The binder covers a patch of short helices and loops on a cytochrome c7-like domain-containing protein from an Acidobacteriota bacterium, where hydrophobic side chains lie beside basic ones. All structures and binding effects here come from prediction, not from laboratory tests.

Target: MHLPQAWTFAPLCISLAGLLFAQACARRDVAQPIAFPHRVHAEKKIRCTFCHAGAERNSQATLPSVTLCMSCHSVVKADAPEIVKVKSYLDSKTEIPWRRIYRLDPEAEVFFNHHRHAAAAVPCATCHGDVASRDVLVREVNLEMGFCVRCHRAAQAKFRDARLASDCATCHR

Starting nanobody: EVQLVESGGGLVQTGDSLRLSCAASGSTSSIDSMAWFRQAPGKQRELVARVINEGFTIYADFAKVRFTISRDTAKQTVYLQMSSLRPEDTAVYYCAVTRGQREYWGQGTQVTVSS

Folding the sequences together gives this model.
Amino acid sequence: MHLPQAWTFAPLCISLAGLLFAQACARRDVAQPIAFPHRVHAEKKIRCTFCHAGAERNSQATLPSVTLCMSCHSVVKADAPEIVKVKSYLDSKTEIPWRRIYRLDPEAEVFFNHHRHAAAAVPCATCHGDVASRDVLVREVNLEMGFCVRCHRAAQAKFRDARLASDCATCHR
Amino acid sequence: EVQLVESGGGLVQTGDSLRLSCAASGSTSSIDSMAWFRQAPGKQRELVARVINEGFTIYADFAKVRFTISRDTAKQTVYLQMSSLRPEDTAVYYCAVTRGQREYWGQGTQVTVSS
């Protein structure tokens, strides 16, 4: 009498665990106010830092202004529906309300500096994935502590003191 | 900070060629793009051409055939080669430089094309 009831619950538990695992591995698409294809701009050889100027100079990479977009799009595909939307932000003197795709968990208390990684010649794709081939961005890289530590250990010769590469205080303040 | 010095403007006749130059001084390794704009009397300032790092160039429709923008990285100078000039090209031509999403402007050089 007890065997038939026990095996009835086992398939349900396996299915629920499989669904939870699948959701944890799924990429997340984020709807953006403007459909911006990184691929098209990368094919024109426009540097990442042309749009993300803060990546070379600051801890934050920054996002491009509407004025920067219209510095080309005043004459390039000016009548395209997405460019008309960009123009409307310029005319109303507001910035595009981009949704950030890559952010560190603020509760992780990690102090990240783009400038230092740019100076070390770390490729953007190492942390951001193959953005240059994307029409729609997704989160392709899991920026967990193990990711940072593995890279820092492999590059410890670039640190003032090799022990700083994985010292907790290097990232957490 | 970027300082811009424009030269090469003047009075020419229809069909002539003219080369404008704009020398940038200051931190030239941080310049993202260099451009030429023009403003005819009573009109809005309009883009003529832009060159972006990696050598990508864009042109306004009126400029695509007759004008060529180029950059000499060693001299930090942008040029506008204008050919087959027409009276409609008469304007003050301005050099512009983009650095850190800021735009810097020259004082302009007059181009006048007579019949």

Numbering is sequential along each chain, not by an antibody scheme. Mutations are always the binder's, and each mutant is compared with the template, the best design so far.

## Mutant 1

Is binding tighter, looser or the same with D32P and G100V?

Result: Predicted tighter, so both mutations enter the template. In CDR1, Pro32 keeps Asp32's contact with target Phe50 but gives up its salt bridge to target Arg47. Binder Glu54 now pairs with that arginine, and binder Asn53 hydrogen-bonds to its backbone. Val100, like the glycine, only grazes the target. Neither mutation can be credited alone.

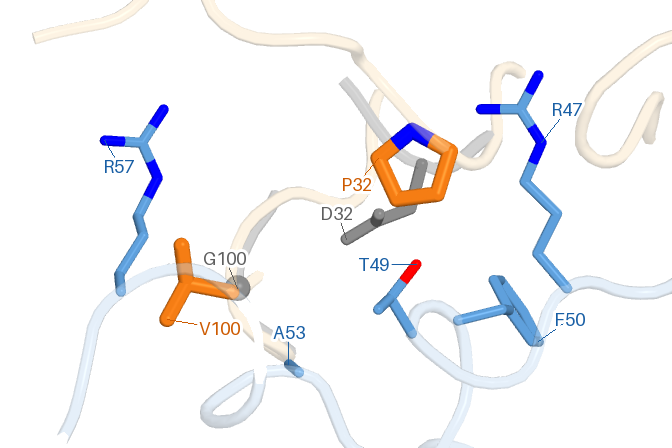
D32P and G100V near target Arg47, Phe50 and Ala53, with old side chains gray, new ones orange and target residues blue. Throughout, dashed lines are the polar contacts of just the one model drawn; the discussion ignores those that don't recur across predictions.

## Mutant 2

Could you say whether P32Y, E54D and R99E are favourable?

Result: No, the prediction is strongly unfavourable. No reliable complex emerges. Tyrosine may crowd target Phe50, and the shorter Asp54 may miss target Arg47, outweighing any relief from removing binder Arg99's positive charge near target Arg57.

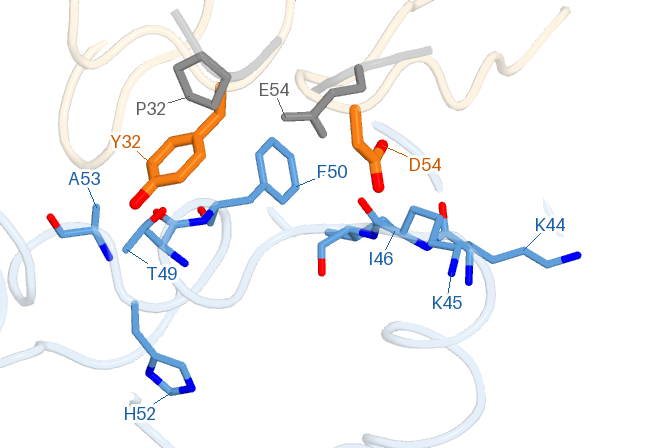
P32Y and E54D, overlaid on the template's pose, near target Ile46 and Phe50.

## Mutant 3

What is the verdict on S30K and N53Q?

Result: Detrimental in the model. Neither serine nor lysine at 30 holds a steady contact. In CDR2, Gln53 rests against target Arg47 and Phe50 but loses Asn53's backbone hydrogen bond, while binder Phe56 leaves target Ile46. These losses may explain the decline.

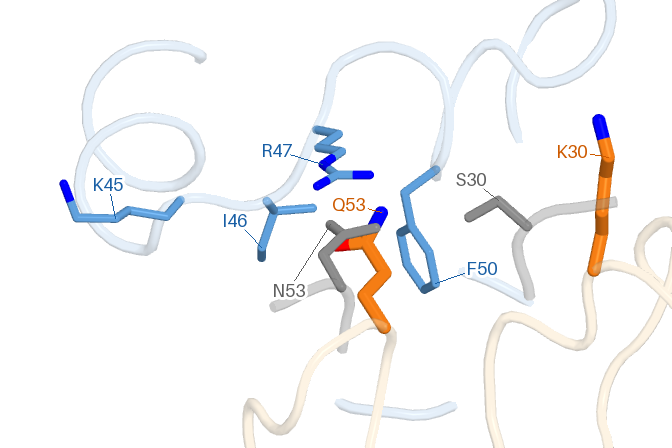
N53Q and S30K with target Ile46, Arg47 and Phe50.

## Mutant 4

Do R50I and Q101Y help or hurt?

Result: They are predicted to hurt badly. Binder Arg50 was hydrogen-bonding to the backbone of target Ser71, and Gln101 in CDR3 to that of target Cys51, Leu63 and Ser65. Isoleucine's side chain cannot hydrogen-bond and tyrosine's is differently shaped, perhaps explaining why the mutant finds no dependable position.

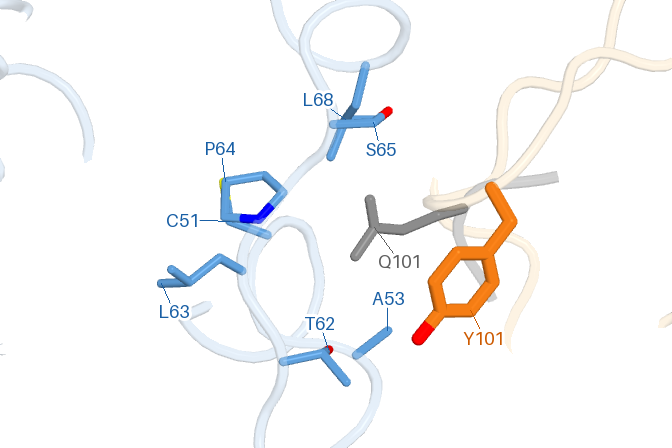
Q101Y near target Cys51, Leu63 and Ser65.

## Mutant 5

What happens to binding with F56I and V100G?

Result: It is expected to go down. Phe56 lay against target Lys44 and Ile46; Ile56 touches Lys45 and Ile46 instead. Position 100 remains marginal, but binder Asn53 loses its bond to the target Arg47 backbone. Either mutation could be responsible.

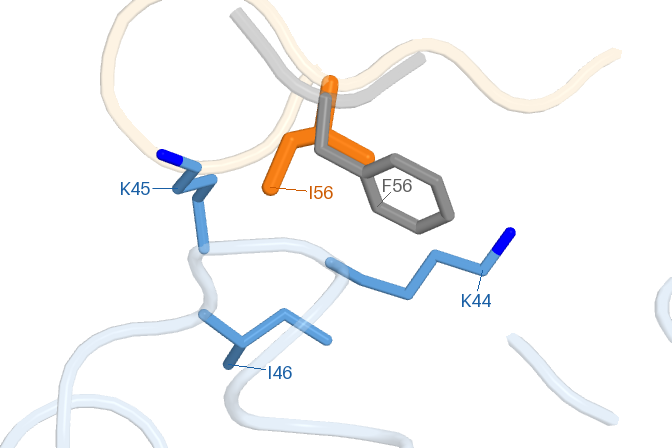
F56I beside target Lys44, Lys45 and Ile46.

## Mutant 6

Do S30K, N53Q and G55D tighten binding, loosen it or leave it unchanged?

Result: Much tighter, by prediction, and all three join the template. Lys30 forms a salt bridge with target Glu56. Gln53 hydrogen-bonds to the backbone of both target Lys45 and Arg47, and binder Ile52 gains target Cys72, although binder Phe56 and Gln101 each lose a contact.

Only G55D separates this from mutant 3, so it makes the difference in this background. Yet Asp55 has no steady target contact. Perhaps it shapes CDR2 or suits the nearby positive charge.

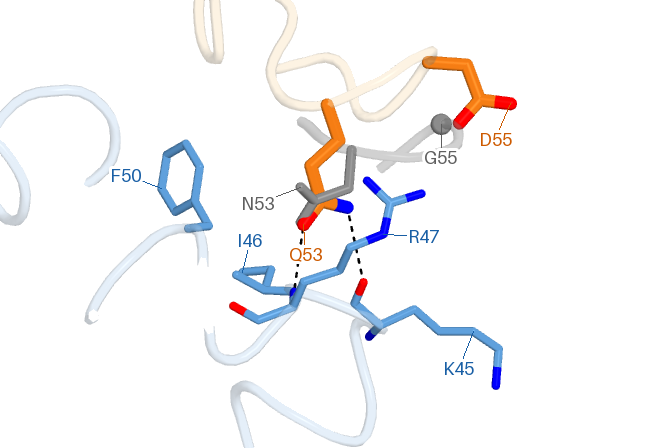
N53Q and G55D near target Lys45, Ile46 and Arg47.

## Mutant 7

Would you call P32Y, I58V and Y59W favourable?

Result: No, they are modelled as highly unfavourable, with no trustworthy pose. Valine may underfill Ile58's place against target Cys72 and Val76. Both other mutations add bulk, at 32 beside target Phe50 and at 59 near target Val75.

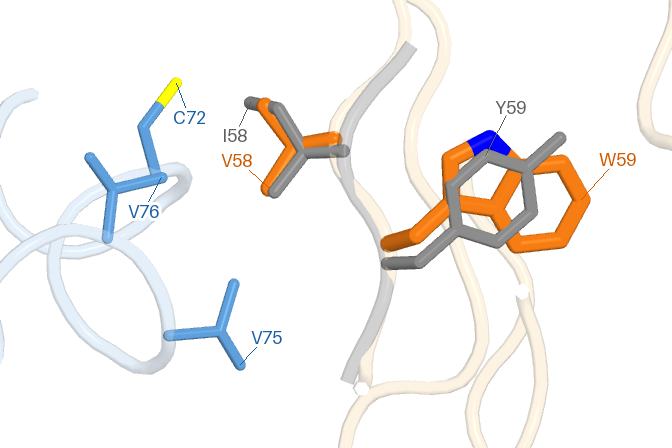
I58V and Y59W near target Cys72, Val75 and Val76.

## Mutant 8

Your verdict on R50K, I52D and Y59F?

Result: Severely detrimental, as computed. The binder cannot be placed with confidence. Ile52 sat against target Ile46, Phe50 and Cys72, a nonpolar setting where aspartate's charge is probably costly. Lysine may also fail to reproduce Arg50's bond to target Ser71, while Tyr59 was only peripheral.

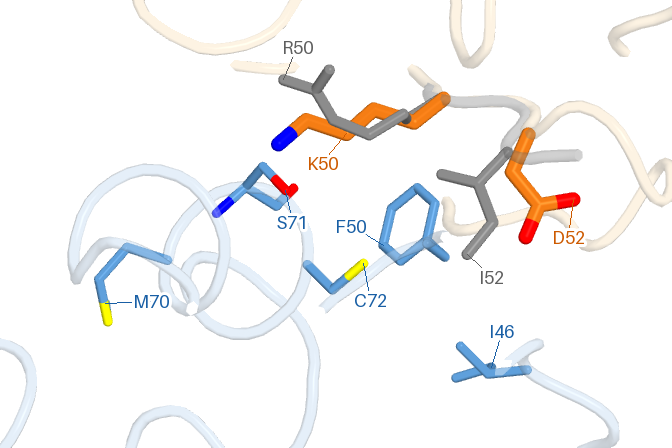
R50K and I52D, overlaid on the template's pose, near target Ile46, Phe50 and Ser71.

## Mutant 9

Will Q53N, E54D and Y59F help or hurt?

Result: They hurt greatly in the prediction, leaving the pose uncertain. Each looks conservative, but the first two shorten side chains that reached the target's Lys45–Arg47 loop. Reach may matter as much as chemistry, though Y59F's share is unknown.

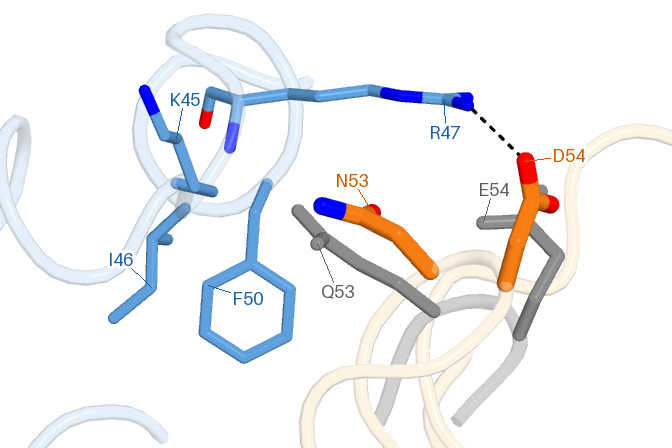
Q53N and E54D beside target Lys45 and Arg47.

## Mutant 10

Where does binding go with Q53D and E54D?

Result: Predicted binding drops steeply. Asp53 gains a salt bridge to target Arg47 but loses target Lys45 and Ile46, and Asp54 holds no steady contact. Binder Lys30 leaves target Glu56 and approaches the like-charged Arg47. The new salt bridge apparently cannot repay these losses.

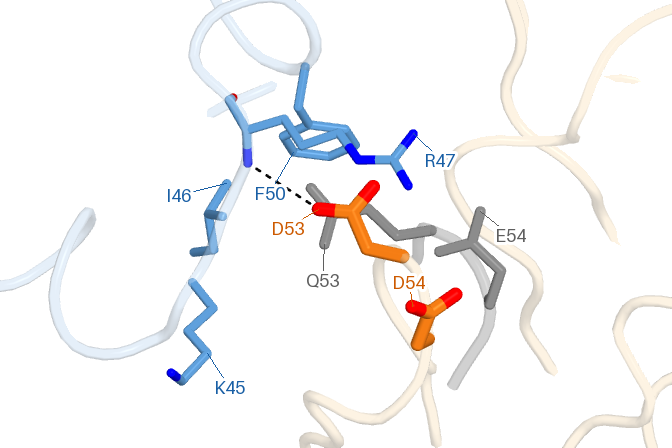
Q53D and E54D beside target Lys45, Ile46 and Arg47.

## Mutant 11

Tighter, looser or the same with I52Y and Q53Y?

Result: Far looser in the model, which settles on no convincing complex. Adjacent aromatic rings may not fit where Ile52 nestled against target Ile46 and Phe50 and Gln53 bonded to the target's backbone.

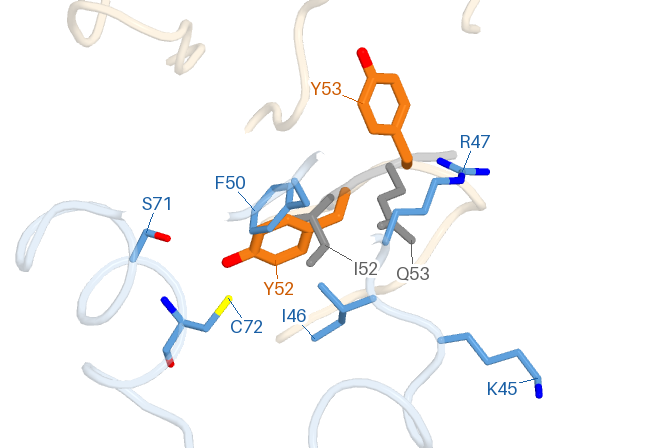
I52Y and Q53Y, overlaid on the template's pose, near target Ile46, Arg47 and Phe50.

## Mutant 12

May I ask whether I52S and I58V are favourable?

Result: No, they are predicted to be very unfavourable, and the placement is unreliable. Both isoleucines touched target Cys72 and its hydrophobic neighbours. Smaller replacements probably leave that surface poorly covered.

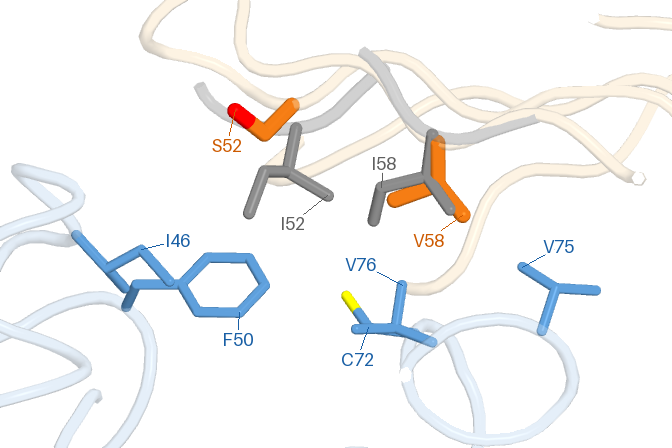
I52S and I58V, overlaid on the template's pose, near target Phe50, Cys72 and Val76.

## Mutant 13

What verdict do I58L and Y59E earn?

Result: Detrimental, by computation. Leu58 still touches target Cys72 and Val76, while Glu59 loses tyrosine's faint contact with target Val75. Such small contact changes do not clearly explain the outcome.

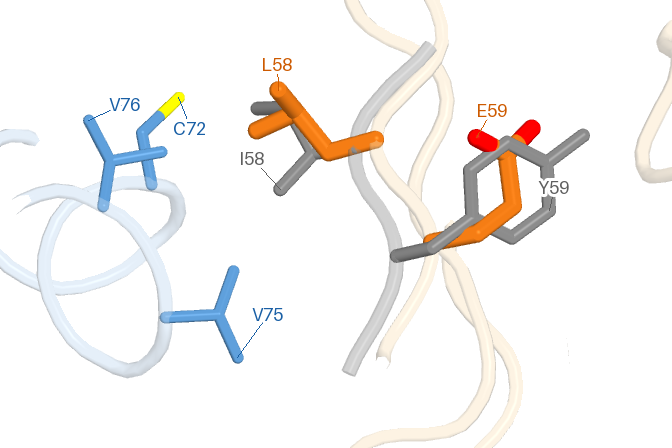
I58L and Y59E near target Cys72, Val75 and Val76.

## Mutant 14

Are E54T and Y59F a help or a hindrance?

Result: A large predicted hindrance. Neutral Thr54 loses the salt bridge to target Arg47, and binder Ile52 slips off target Ile46. Phe59 brushes target Val75 as tyrosine did, making position 54 the likelier cause.

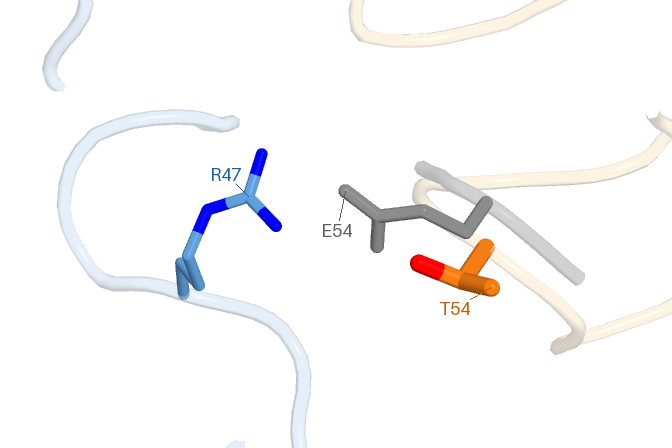
E54T beside target Arg47.

## Mutant 15

How does binding respond to K30S and Q53D?

Result: It is expected to fall sharply. Ser30 loses the salt bridge to target Glu56. Asp53 pairs with target Arg47 but lacks glutamine's backbone bonds, and binder Glu54 loses its own pairing. The two acids may compete for one arginine.

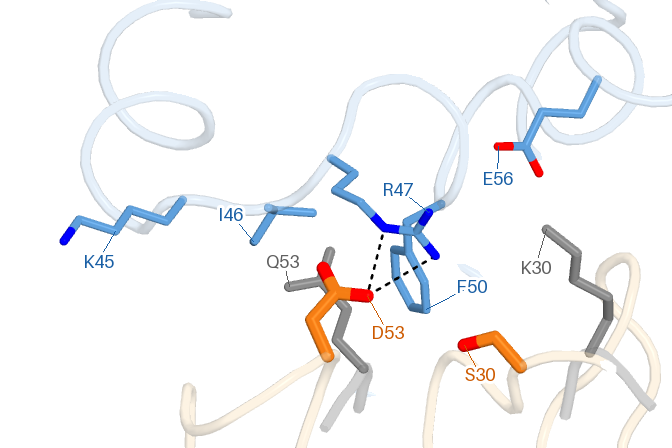
Q53D and K30S with target Lys45, Arg47 and Glu56.

## Mutant 16

With K30Y and F56I, is binding tighter, looser or the same?

Result: Predicted tighter, and both are kept. Tyr30 trades the salt bridge to target Glu56 for a hydrogen bond to target Arg47. Ile56 touches target Ile46, whereas Phe56 touched Lys44. F56I also appeared in the weaker mutant 5, so its value may depend on context, or Tyr30 may supply the gain.

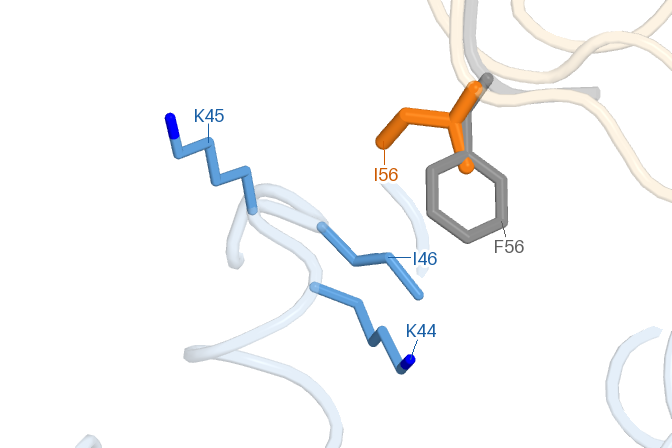
F56I beside target Lys44, Lys45 and Ile46.

## What this target wants

Mutant 16 is the best design overall, with a confidently modelled interface and far better predicted binding than the start. It carries S30Y, D32P, N53Q, G55D, F56I and G100V.

Final sequence: EVQLVESGGGLVQTGDSLRLSCAASGSTSYIPSMAWFRQAPGKQRELVARVIQEDITIYADFAKVRFTISRDTAKQTVYLQMSSLRPEDTAVYYCAVTRVQREYWGQGTQVTVSS

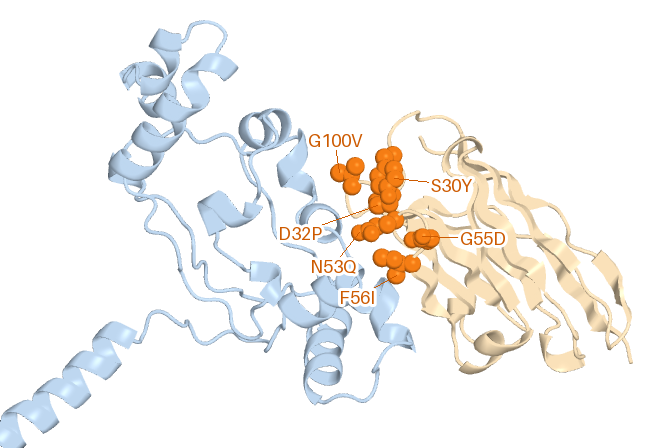
The final complex, with the target pale blue, the binder pale orange and side chains that differ from the start as orange spheres.

The predictions favour a hydrophobic centre, supplied largely by CDR2. Binder Ile52 covers target Ile46, Phe50 and Cys72, and Ile58 covers Cys72 and Val76. Around them, binder Pro32, Ile56 and framework Leu47 meet target Phe50, Ile46 and Val75, respectively.

They also favour polar side chains with enough reach. Binder Glu54 and Tyr30 engage target Arg47, while Gln53, supported by Asp55, bonds to that loop's backbone. Binder Arg50 and Gln101 hydrogen-bond to target Ser71 and Ser65.

The predictions argue against shortening Glu54, putting aspartate at 53 or tyrosine at 32, and replacing the isoleucines at 52 and 58 or the hydrogen-bonding residues at 50 and 101. Because these mutations came in combinations, each individual warning remains an inference.